Nanobody design against a Paenibacillus peptidase C39 domain

The binder covered a surface made of exposed beta strands, a neighbouring helix and the C-terminal stretch of the target, a peptidase C39 domain-containing protein from Paenibacillus. All structures and changes in binding described here were predicted by computation, and none was observed experimentally.

Target sequence: MARRRVPYVAQIHQSECGLCCLAMISAYYQKEVSLYSLRERADVRRDGITLLQLKRIAESIGFDVKAYRIESIHQFKQVTLPAILHWNQGHYVVLEKIERNHARIVDPPFGRIKLSLKNFSKQFTGFLMTVDVTE

Starting nanobody (VHH, 119 residues): QVQLVESGGGLVQPGGSLRLSCAASGSLASARETGWYRQAPGEQRESVASMLSGGLVLYADSVKGRFTISRDNAKNTVALQMNSLKPEDTAVYYCHARLLENKKGKRYWGQGTQVTVSS

The predicted pose of the binder on its target:
Amino acid sequence: MARRRVPYVAQIHQSECGLCCLAMISAYYQKEVSLYSLRERADVRRDGITLLQLKRIAESIGFDVKAYRIESIHQFKQVTLPAILHWNQGHYVVLEKIERNHARIVDPPFGRIKLSLKNFSKQFTGFLMTVDVTE
Amino acid sequence: QVQLVESGGGLVQPGGSLRLSCAASGSLASARETGWYRQAPGEQRESVASMLSGGLVLYADSVKGRFTISRDNAKNTVALQMNSLKPEDTAVYYCHARLLENKKGKRYWGQGTQVTVSS
Repeated sequence: MARRRVPYVAQIHQSECGLCCLAMISAYYQKEVSLYSLRERADVRRDGITLLQLKRIAESIGFDVKAYRIESIHQFKQVTLPAILHWNQGHYVVLEKIERNHARIVDPPFGRIKLSLKNFSKQFTGFLMTVDVTE
Repeated sequence: QVQLVESGGGLVQPGGSLRLSCAASGSLASARETGWYRQAPGEQRESVASMLSGGLVLYADSVKGRFTISRDNAKNTVALQMNSLKPEDTAVYYCHARLLENKKGKRYWGQGTQVTVSS
């Protein structure tokens, strides 16, 4: 007898957002890396992808990757951009630029978005990942 | 252009200490990043310790609590104090810098200094 389960809609895990962010940064550095190929490297399950898992994937395709936390927006002066930001509710975005009054992000489902620094601070968890070429 | 020269590598027993030093031919005060990488035979070069332009310091998890990076802007040097050394720390250690004025963030590397931890 097939058990009727409460539909476990596989929530749109931020792991796809994370892989999308990595694909975007790969394109920024002119590496041809498709989302399909990243998906094959990831064991993406309903639990989603952690920042550590995303770091490992980026390293496997040859990037120099550092994942860490910052405590204030002023510390972005020392952060290599573009960078992948951990976002509220387990989401990921690419940070392109911090300006005087706003931040420019690329959000995988919505594209380029300009946010006030107040709204940015509400969403940004403080955890980020820099992705650099090794040359 | 900047030239980086490492010193202080060598052979040491497990549990021992070494201090690596890196002298730069140009100013590191405005460098976006200075630090140390290491590479063991057959492995990728990995970041060991990095000091960013704003003073933020990052360490590889495998060396946290054992290694300390420091920079002397007046002497134009960066150092890595390595304590409680383990055989798995055996590698060539490279001084590294990344300058602000380089649009692509060109990396400058020293020639490397061998660290061998063996009984």

Numbering runs sequentially along each chain and does not follow an antibody scheme. In the starting model, the binder's CDR2 lay against target Lys66 and Tyr68 on a strand and Gln78 on the helix. Glu33 in CDR1 and Tyr37 in the framework also reached target Lys66, while arginines in CDR3 paired with target Asp64 and Asp132. Each trial mutated the best design so far and was compared with it.

Trial 1. G54S and L56W in CDR2 were combined with R107N in CDR3. Gly54 and Leu56 had made backbone hydrogen bonds to target Gln78, with Leu56 also resting on Tyr68, and Arg107 had formed a salt bridge with target Asp64. The variant ranked far lower than the start and had no reliable pose. Losing the charge pair or crowding CDR2 with tryptophan could each have been responsible.

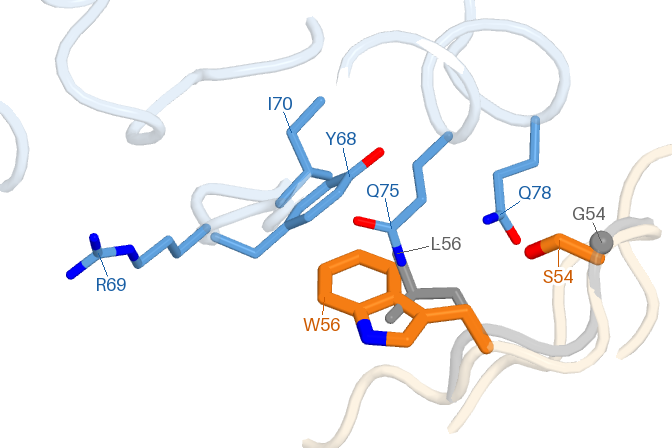
L56W and G54S overlaid on the earlier pose near target Tyr68 and Gln78, with old side chains gray, new ones orange and target residues blue. Each close-up shows one of several predicted models, with close polar atoms joined by dashes; the discussion ignores those that don't recur across predictions.

Trial 2. S53Q, G54Q and L56N changed CDR2, where Ser53 had only grazed target Gln78, Gly54 had bonded to it through the backbone, and Leu56 had touched both Gln78 and Tyr68. The predicted effect was positive, and this became the best design so far. In a shifted pose, Gln53 lay against target Gln78, Gln54 hydrogen-bonded to Tyr68 and touched Gln75, and Asn56 rested on Tyr68 and bonded to the Arg69 backbone. Binder Arg32, Glu33 and Ser50 gained packing, while Leu52 and Gly55 lost their contacts with target Gln78. The amides may have suited this polar surface, though no single mutation could be credited.

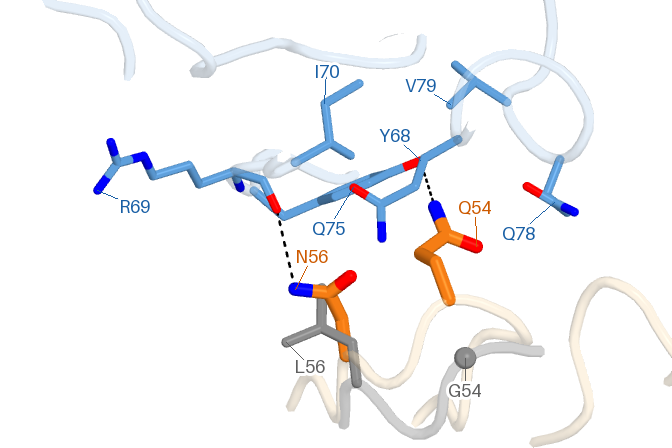
L56N and G54Q near target Tyr68, Arg69, Gln75 and Gln78, with the old binder laid onto the new pose.

Trial 3. N56L alone restored the original leucine in place of the asparagine that touched target Tyr68 and bonded to the Arg69 backbone. It scored far below the best design so far, and the complex could not be modelled with confidence. Leucine is similar in size but has no side-chain hydrogen-bonding group. Since it had been accommodated at the start, the need for a polar residue probably came with the shifted pose.

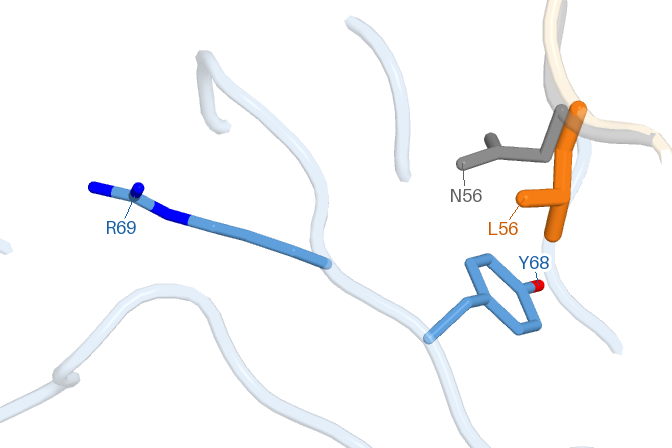
N56L overlaid on the earlier pose beside target Tyr68 and Arg69.

Trial 4. R32K, L52V and R107M touched each of the CDRs. Arg32 had leaned on target Gln78 and Leu52 on Tyr68, while Arg107 had formed salt bridges with Asp64 and Asp132. The predicted effect was strongly negative, leaving no dependable pose. Methionine cannot balance the acidic residues and valine has less reach than leucine, but their effects could not be separated from that of R32K.

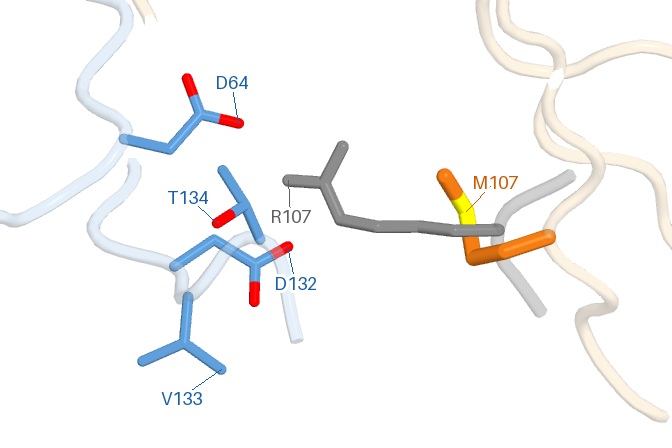
R107M overlaid on the earlier pose near target Asp64, Asp132 and Val133.

Trial 5. Q53S and Q54L replaced the CDR2 glutamines. Gln53 had lain against target Gln78, and Gln54 had bonded to Tyr68 and touched Gln75. The pair ranked higher and was carried forward. Ser53 now hydrogen-bonded to target Gln78, and Leu54 packed against Gln75 and Gln78. Glutamine has a nonpolar stem beneath its amide, so covering these helix residues with leucine may have outweighed the lost bond, although the serine could also have contributed.

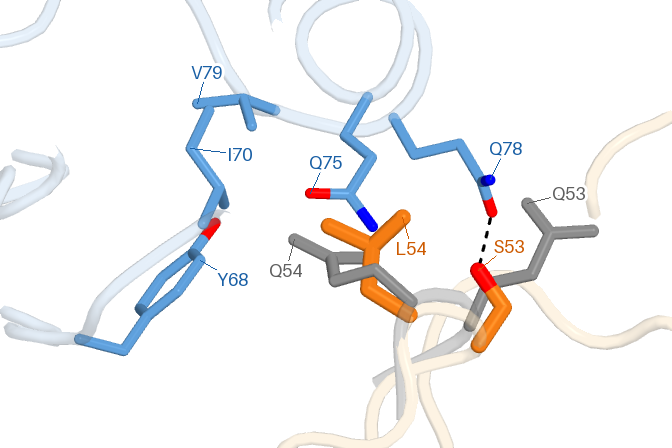
Q54L and Q53S beside target Tyr68, Gln75 and Gln78.

Trial 6. L58S shortened a CDR2 side chain that had rested on target Lys66 and Tyr68. This variant scored above the best design so far and replaced it. Ser58 still touched target Tyr68 and added a hydrogen bond to the Ala67 backbone, suggesting that a small hydroxyl suited the exposed strand better than a hydrocarbon. Nearby, binder Ser50 gained a bond to target Tyr68, Leu52 regained contact with Gln78, and Ser53 switched to a backbone bond with Gln78. Binder Asn56 no longer packed against the tyrosine.

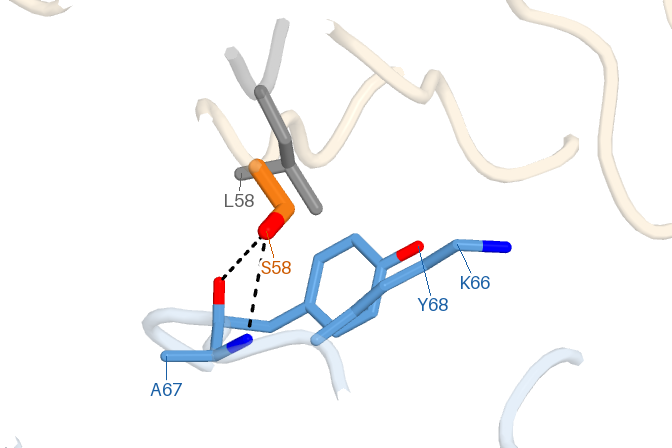
L58S beside target Lys66, Ala67 and Tyr68.

Trial 7. S50V, L54S and V57D were all in CDR2. Ser50 had touched target Lys66 and bonded to Tyr68, Leu54 had covered His74, Gln75 and Gln78, and Val57 had only brushed the strand. The variant ranked much lower, with its placement on the target uncertain. Removing the hydroxyl at 50, stripping nonpolar cover from the helix and adding a charge at 57 were all plausible causes.

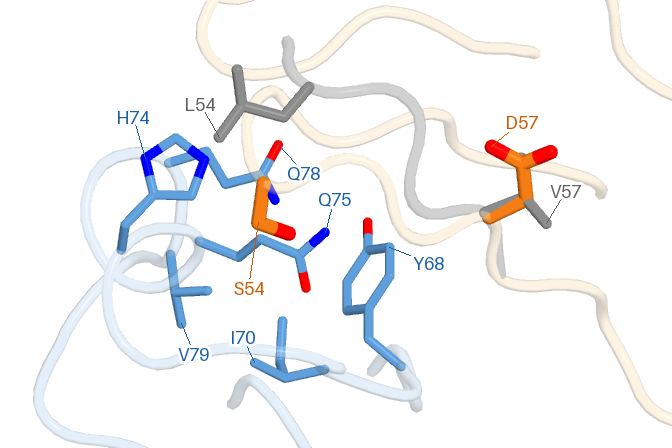
L54S and V57D overlaid on the earlier pose near target Tyr68, His74, Gln75 and Gln78.

Trial 8. S50Q and L52F enlarged Ser50, which met target Lys66 and Tyr68, and Leu52, which lay against Tyr68 and Gln78. The predicted effect was large and negative, and no credible pose emerged. Both positions faced the same target tyrosine, so the added bulk may have kept CDR2 from settling against it.

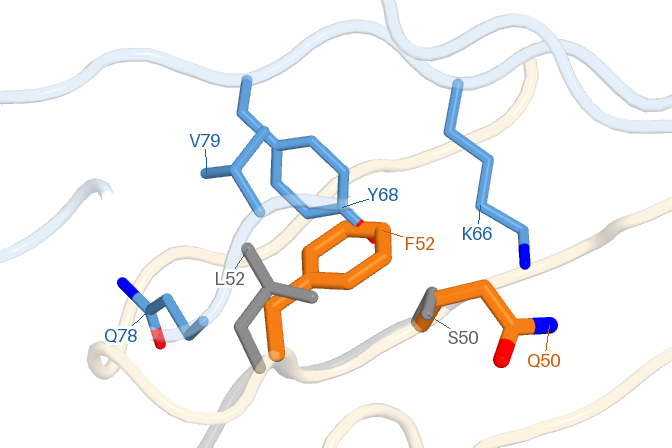
L52F and S50Q overlaid on the earlier pose near target Lys66, Tyr68 and Gln78.

Trial 9. R32Q, L52Y and K104H came together. Arg32 had touched target Gln78, Leu52 had contacted Tyr68 and Gln78, and Lys104 in CDR3 had packed against and bonded to Tyr29. This combination scored far below the best design so far and lacked a trustworthy pose. An aromatic ring at 52 was again a suspect, though the other mutations could not be excluded.

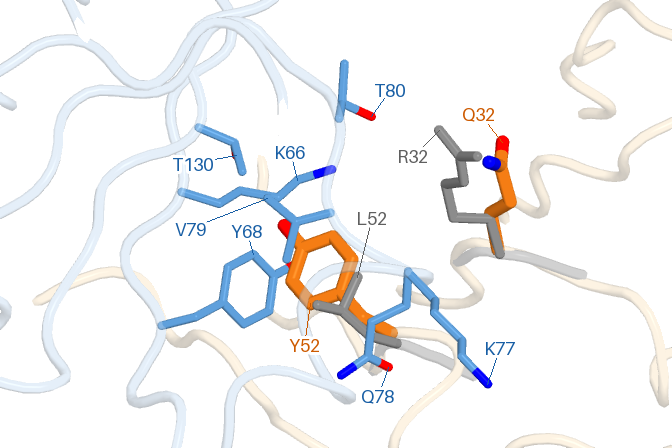
R32Q and L52Y overlaid on the earlier pose near target Tyr68, Gln78 and Thr80.

Trial 10. L52I, S53V and N56K altered the leucine lying on target Tyr68 and Gln78, the serine with a backbone bond to Gln78, and the asparagine now bonded to Gln75, Gln78 and the Arg69 backbone. The result ranked far lower, without a well-defined complex. Isoleucine and valine branch close to the backbone and may have strained the loop, while lysine was unlikely to reproduce the bonding of a short amide.

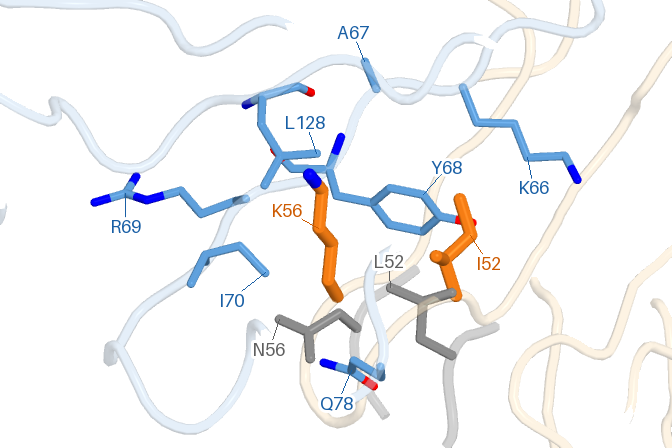
N56K and L52I overlaid on the earlier pose near target Tyr68, Arg69 and Gln78.

Trial 11. L52F was tried alone, replacing the leucine that touched target Tyr68 and Gln78. It scored far below the best design so far, and its pose was unresolved. The ring probably did not fit where strand and helix met. This mutation was sufficient to account for trial 8, which left the effect of S50Q unknown.

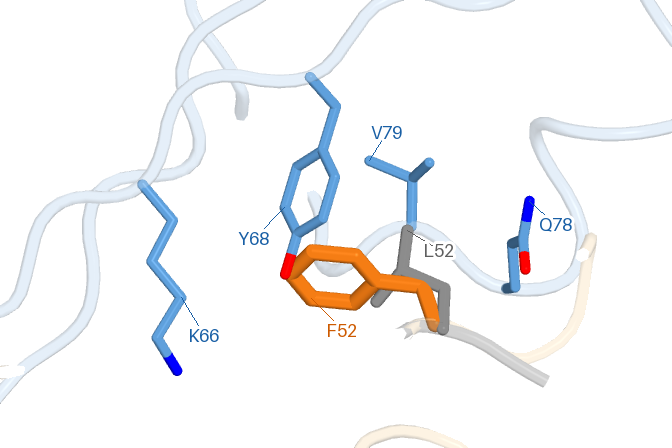
L52F overlaid on the earlier pose near target Lys66, Tyr68, Gln78 and Val79.

Trial 12. R32K, S50T and V57Y replaced the arginine resting on target Gln78, the serine contacting Lys66 and Tyr68, and the valine at the margin of the strand. The predicted effect was negative. Lys32 bonded to target Thr80 instead, Thr50 kept the Lys66 contact but lost the bond to Tyr68, and Tyr57 remained peripheral. The lost interactions at 32 and 50 may have been worth more than the new bond.

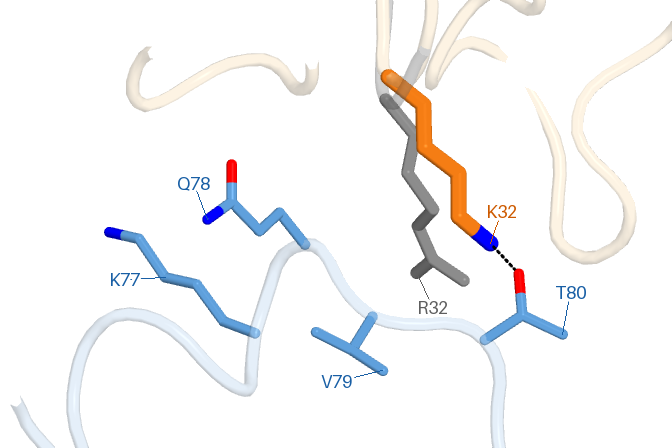
R32K near target Lys77, Gln78 and Thr80.

Trial 13. S53N and N56S exchanged residue types within CDR2. Ser53 had made a backbone bond to target Gln78, and Asn56 had bonded to Arg69, Gln75 and Gln78. The variant ranked lower. Asn53 kept its backbone bond and added packing on target Gln78, and binder Glu33 gained a bond to Tyr68. Ser56 still reached target Arg69 and Gln75 but not Gln78, so it may have been too short to replace asparagine fully.

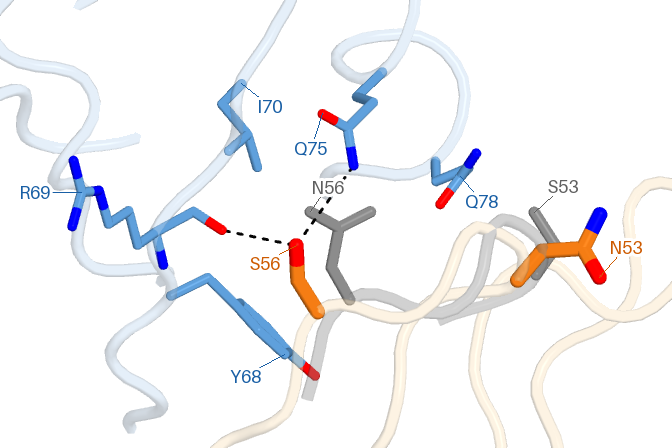
N56S and S53N near target Arg69, Gln75 and Gln78.

Trial 14. K104H alone changed the CDR3 lysine that lay against target Tyr29 and hydrogen-bonded to it. The predicted effect was essentially neutral, and Lys104 was retained. Histidine made the same kinds of contact, suggesting that a full positive charge was unnecessary here.

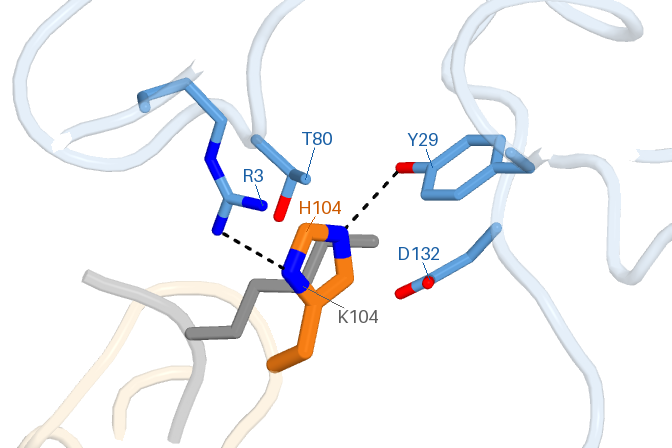
K104H near target Arg3, Tyr29, Thr80 and Asp132.

Trial 15. R32T, L54N and N56Y affected the residues facing the target helix. Arg32 had touched Gln78, Leu54 had covered His74, Gln75 and Gln78, and Asn56 had bonded to Arg69, Gln75 and Gln78. The variant scored far below the best design so far. Thr32 still met target Gln78, but Asn54 lost His74. Tyr56 spread over target Arg69, Ile70, Glu71 and Gln75 and bonded to Glu71, giving up the asparagine's bonds. That broader contact apparently did not compensate for the losses.

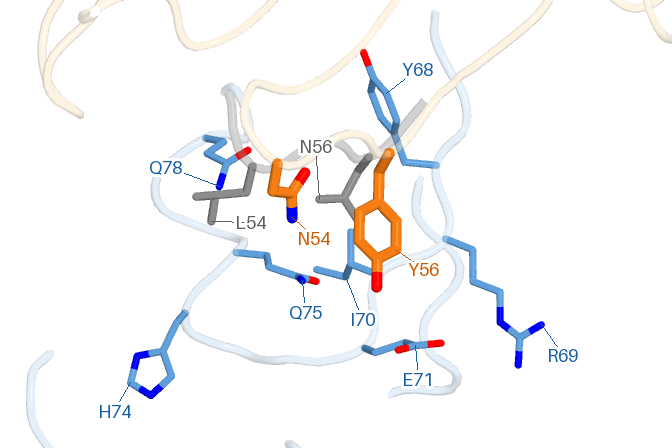
N56Y and L54N near target Arg69, Glu71, His74, Gln75 and Gln78.

Trial 16. E33K reversed the charge of the CDR1 glutamate that formed a salt bridge with target Lys66. The predicted effect was sharply negative, and the binder had no convincing placement. An attractive pair had most likely become a repulsive one.

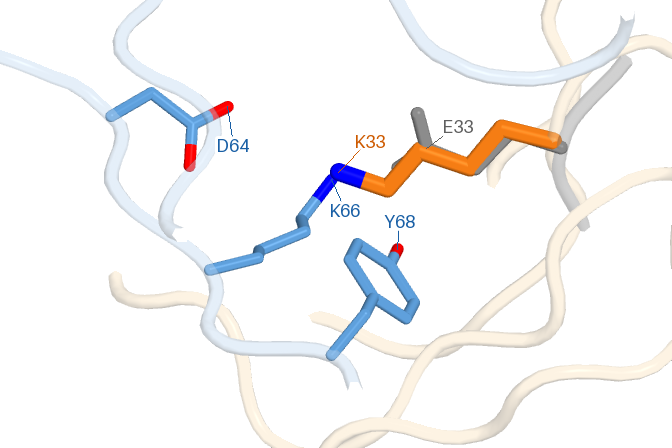
E33K overlaid on the earlier pose near target Asp64, Lys66 and Tyr68.

Trial 17. R32N, E33K and K103W replaced the arginine on target Gln78, the glutamate paired with Lys66, and a CDR3 lysine that only skimmed Met1 and Ala2. This variant ranked far lower and gave no reliable pose. E33K had done the same alone, so little could be inferred about the other mutations.

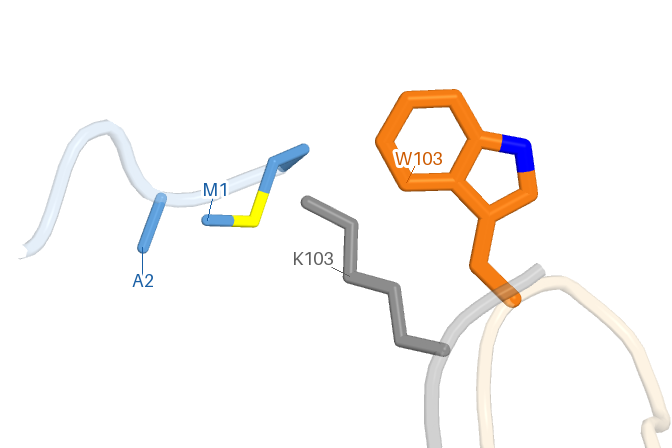
K103W overlaid on the earlier pose near target Met1 and Ala2.

The best design overall came from trial 6. It differed from the start by G54L, L56N and L58S, ranked far higher, and had a confidently predicted interface.

Final sequence: QVQLVESGGGLVQPGGSLRLSCAASGSLASARETGWYRQAPGEQRESVASMLSLGNVSYADSVKGRFTISRDNAKNTVALQMNSLKPEDTAVYYCHARLLENKKGKRYWGQGTQVTVSS

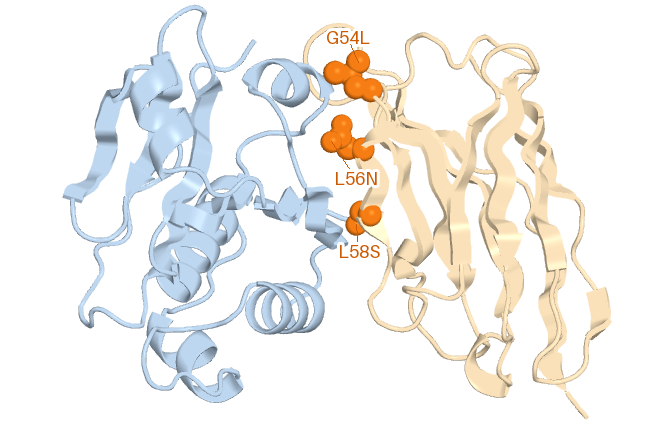
The final complex, with the target pale blue, the binder pale orange and side chains that differ from the start shown as orange spheres.

The predictions favored a closely fitted CDR2 across target Tyr68 and the helix carrying Gln75 and Gln78. Single mutations supported a small hydroxyl at binder position 58 for the target's strand backbone, a short amide over leucine at 56, and leucine over phenylalanine at 52. Leucine at 54 to cover the helix and serines at 50 and 53 were also favored, though on evidence from combined mutations only.

Around that core, the predictions favored complementary charges, most clearly binder Glu33 opposite target Lys66. Binder Arg107 paired with target Asp64 and Asp132 despite lying near Lys66, but was never mutated alone. Binder Arg98 and Tyr37 made modelled contacts with Asp132 and Asp64, respectively, and went untested, while position 104 accepted lysine or histidine. The changes to avoid, according to the predictions, were a positive charge at 33, an aromatic ring at 52, and loss of the hydrogen-bonding side chain at 56 in this pose.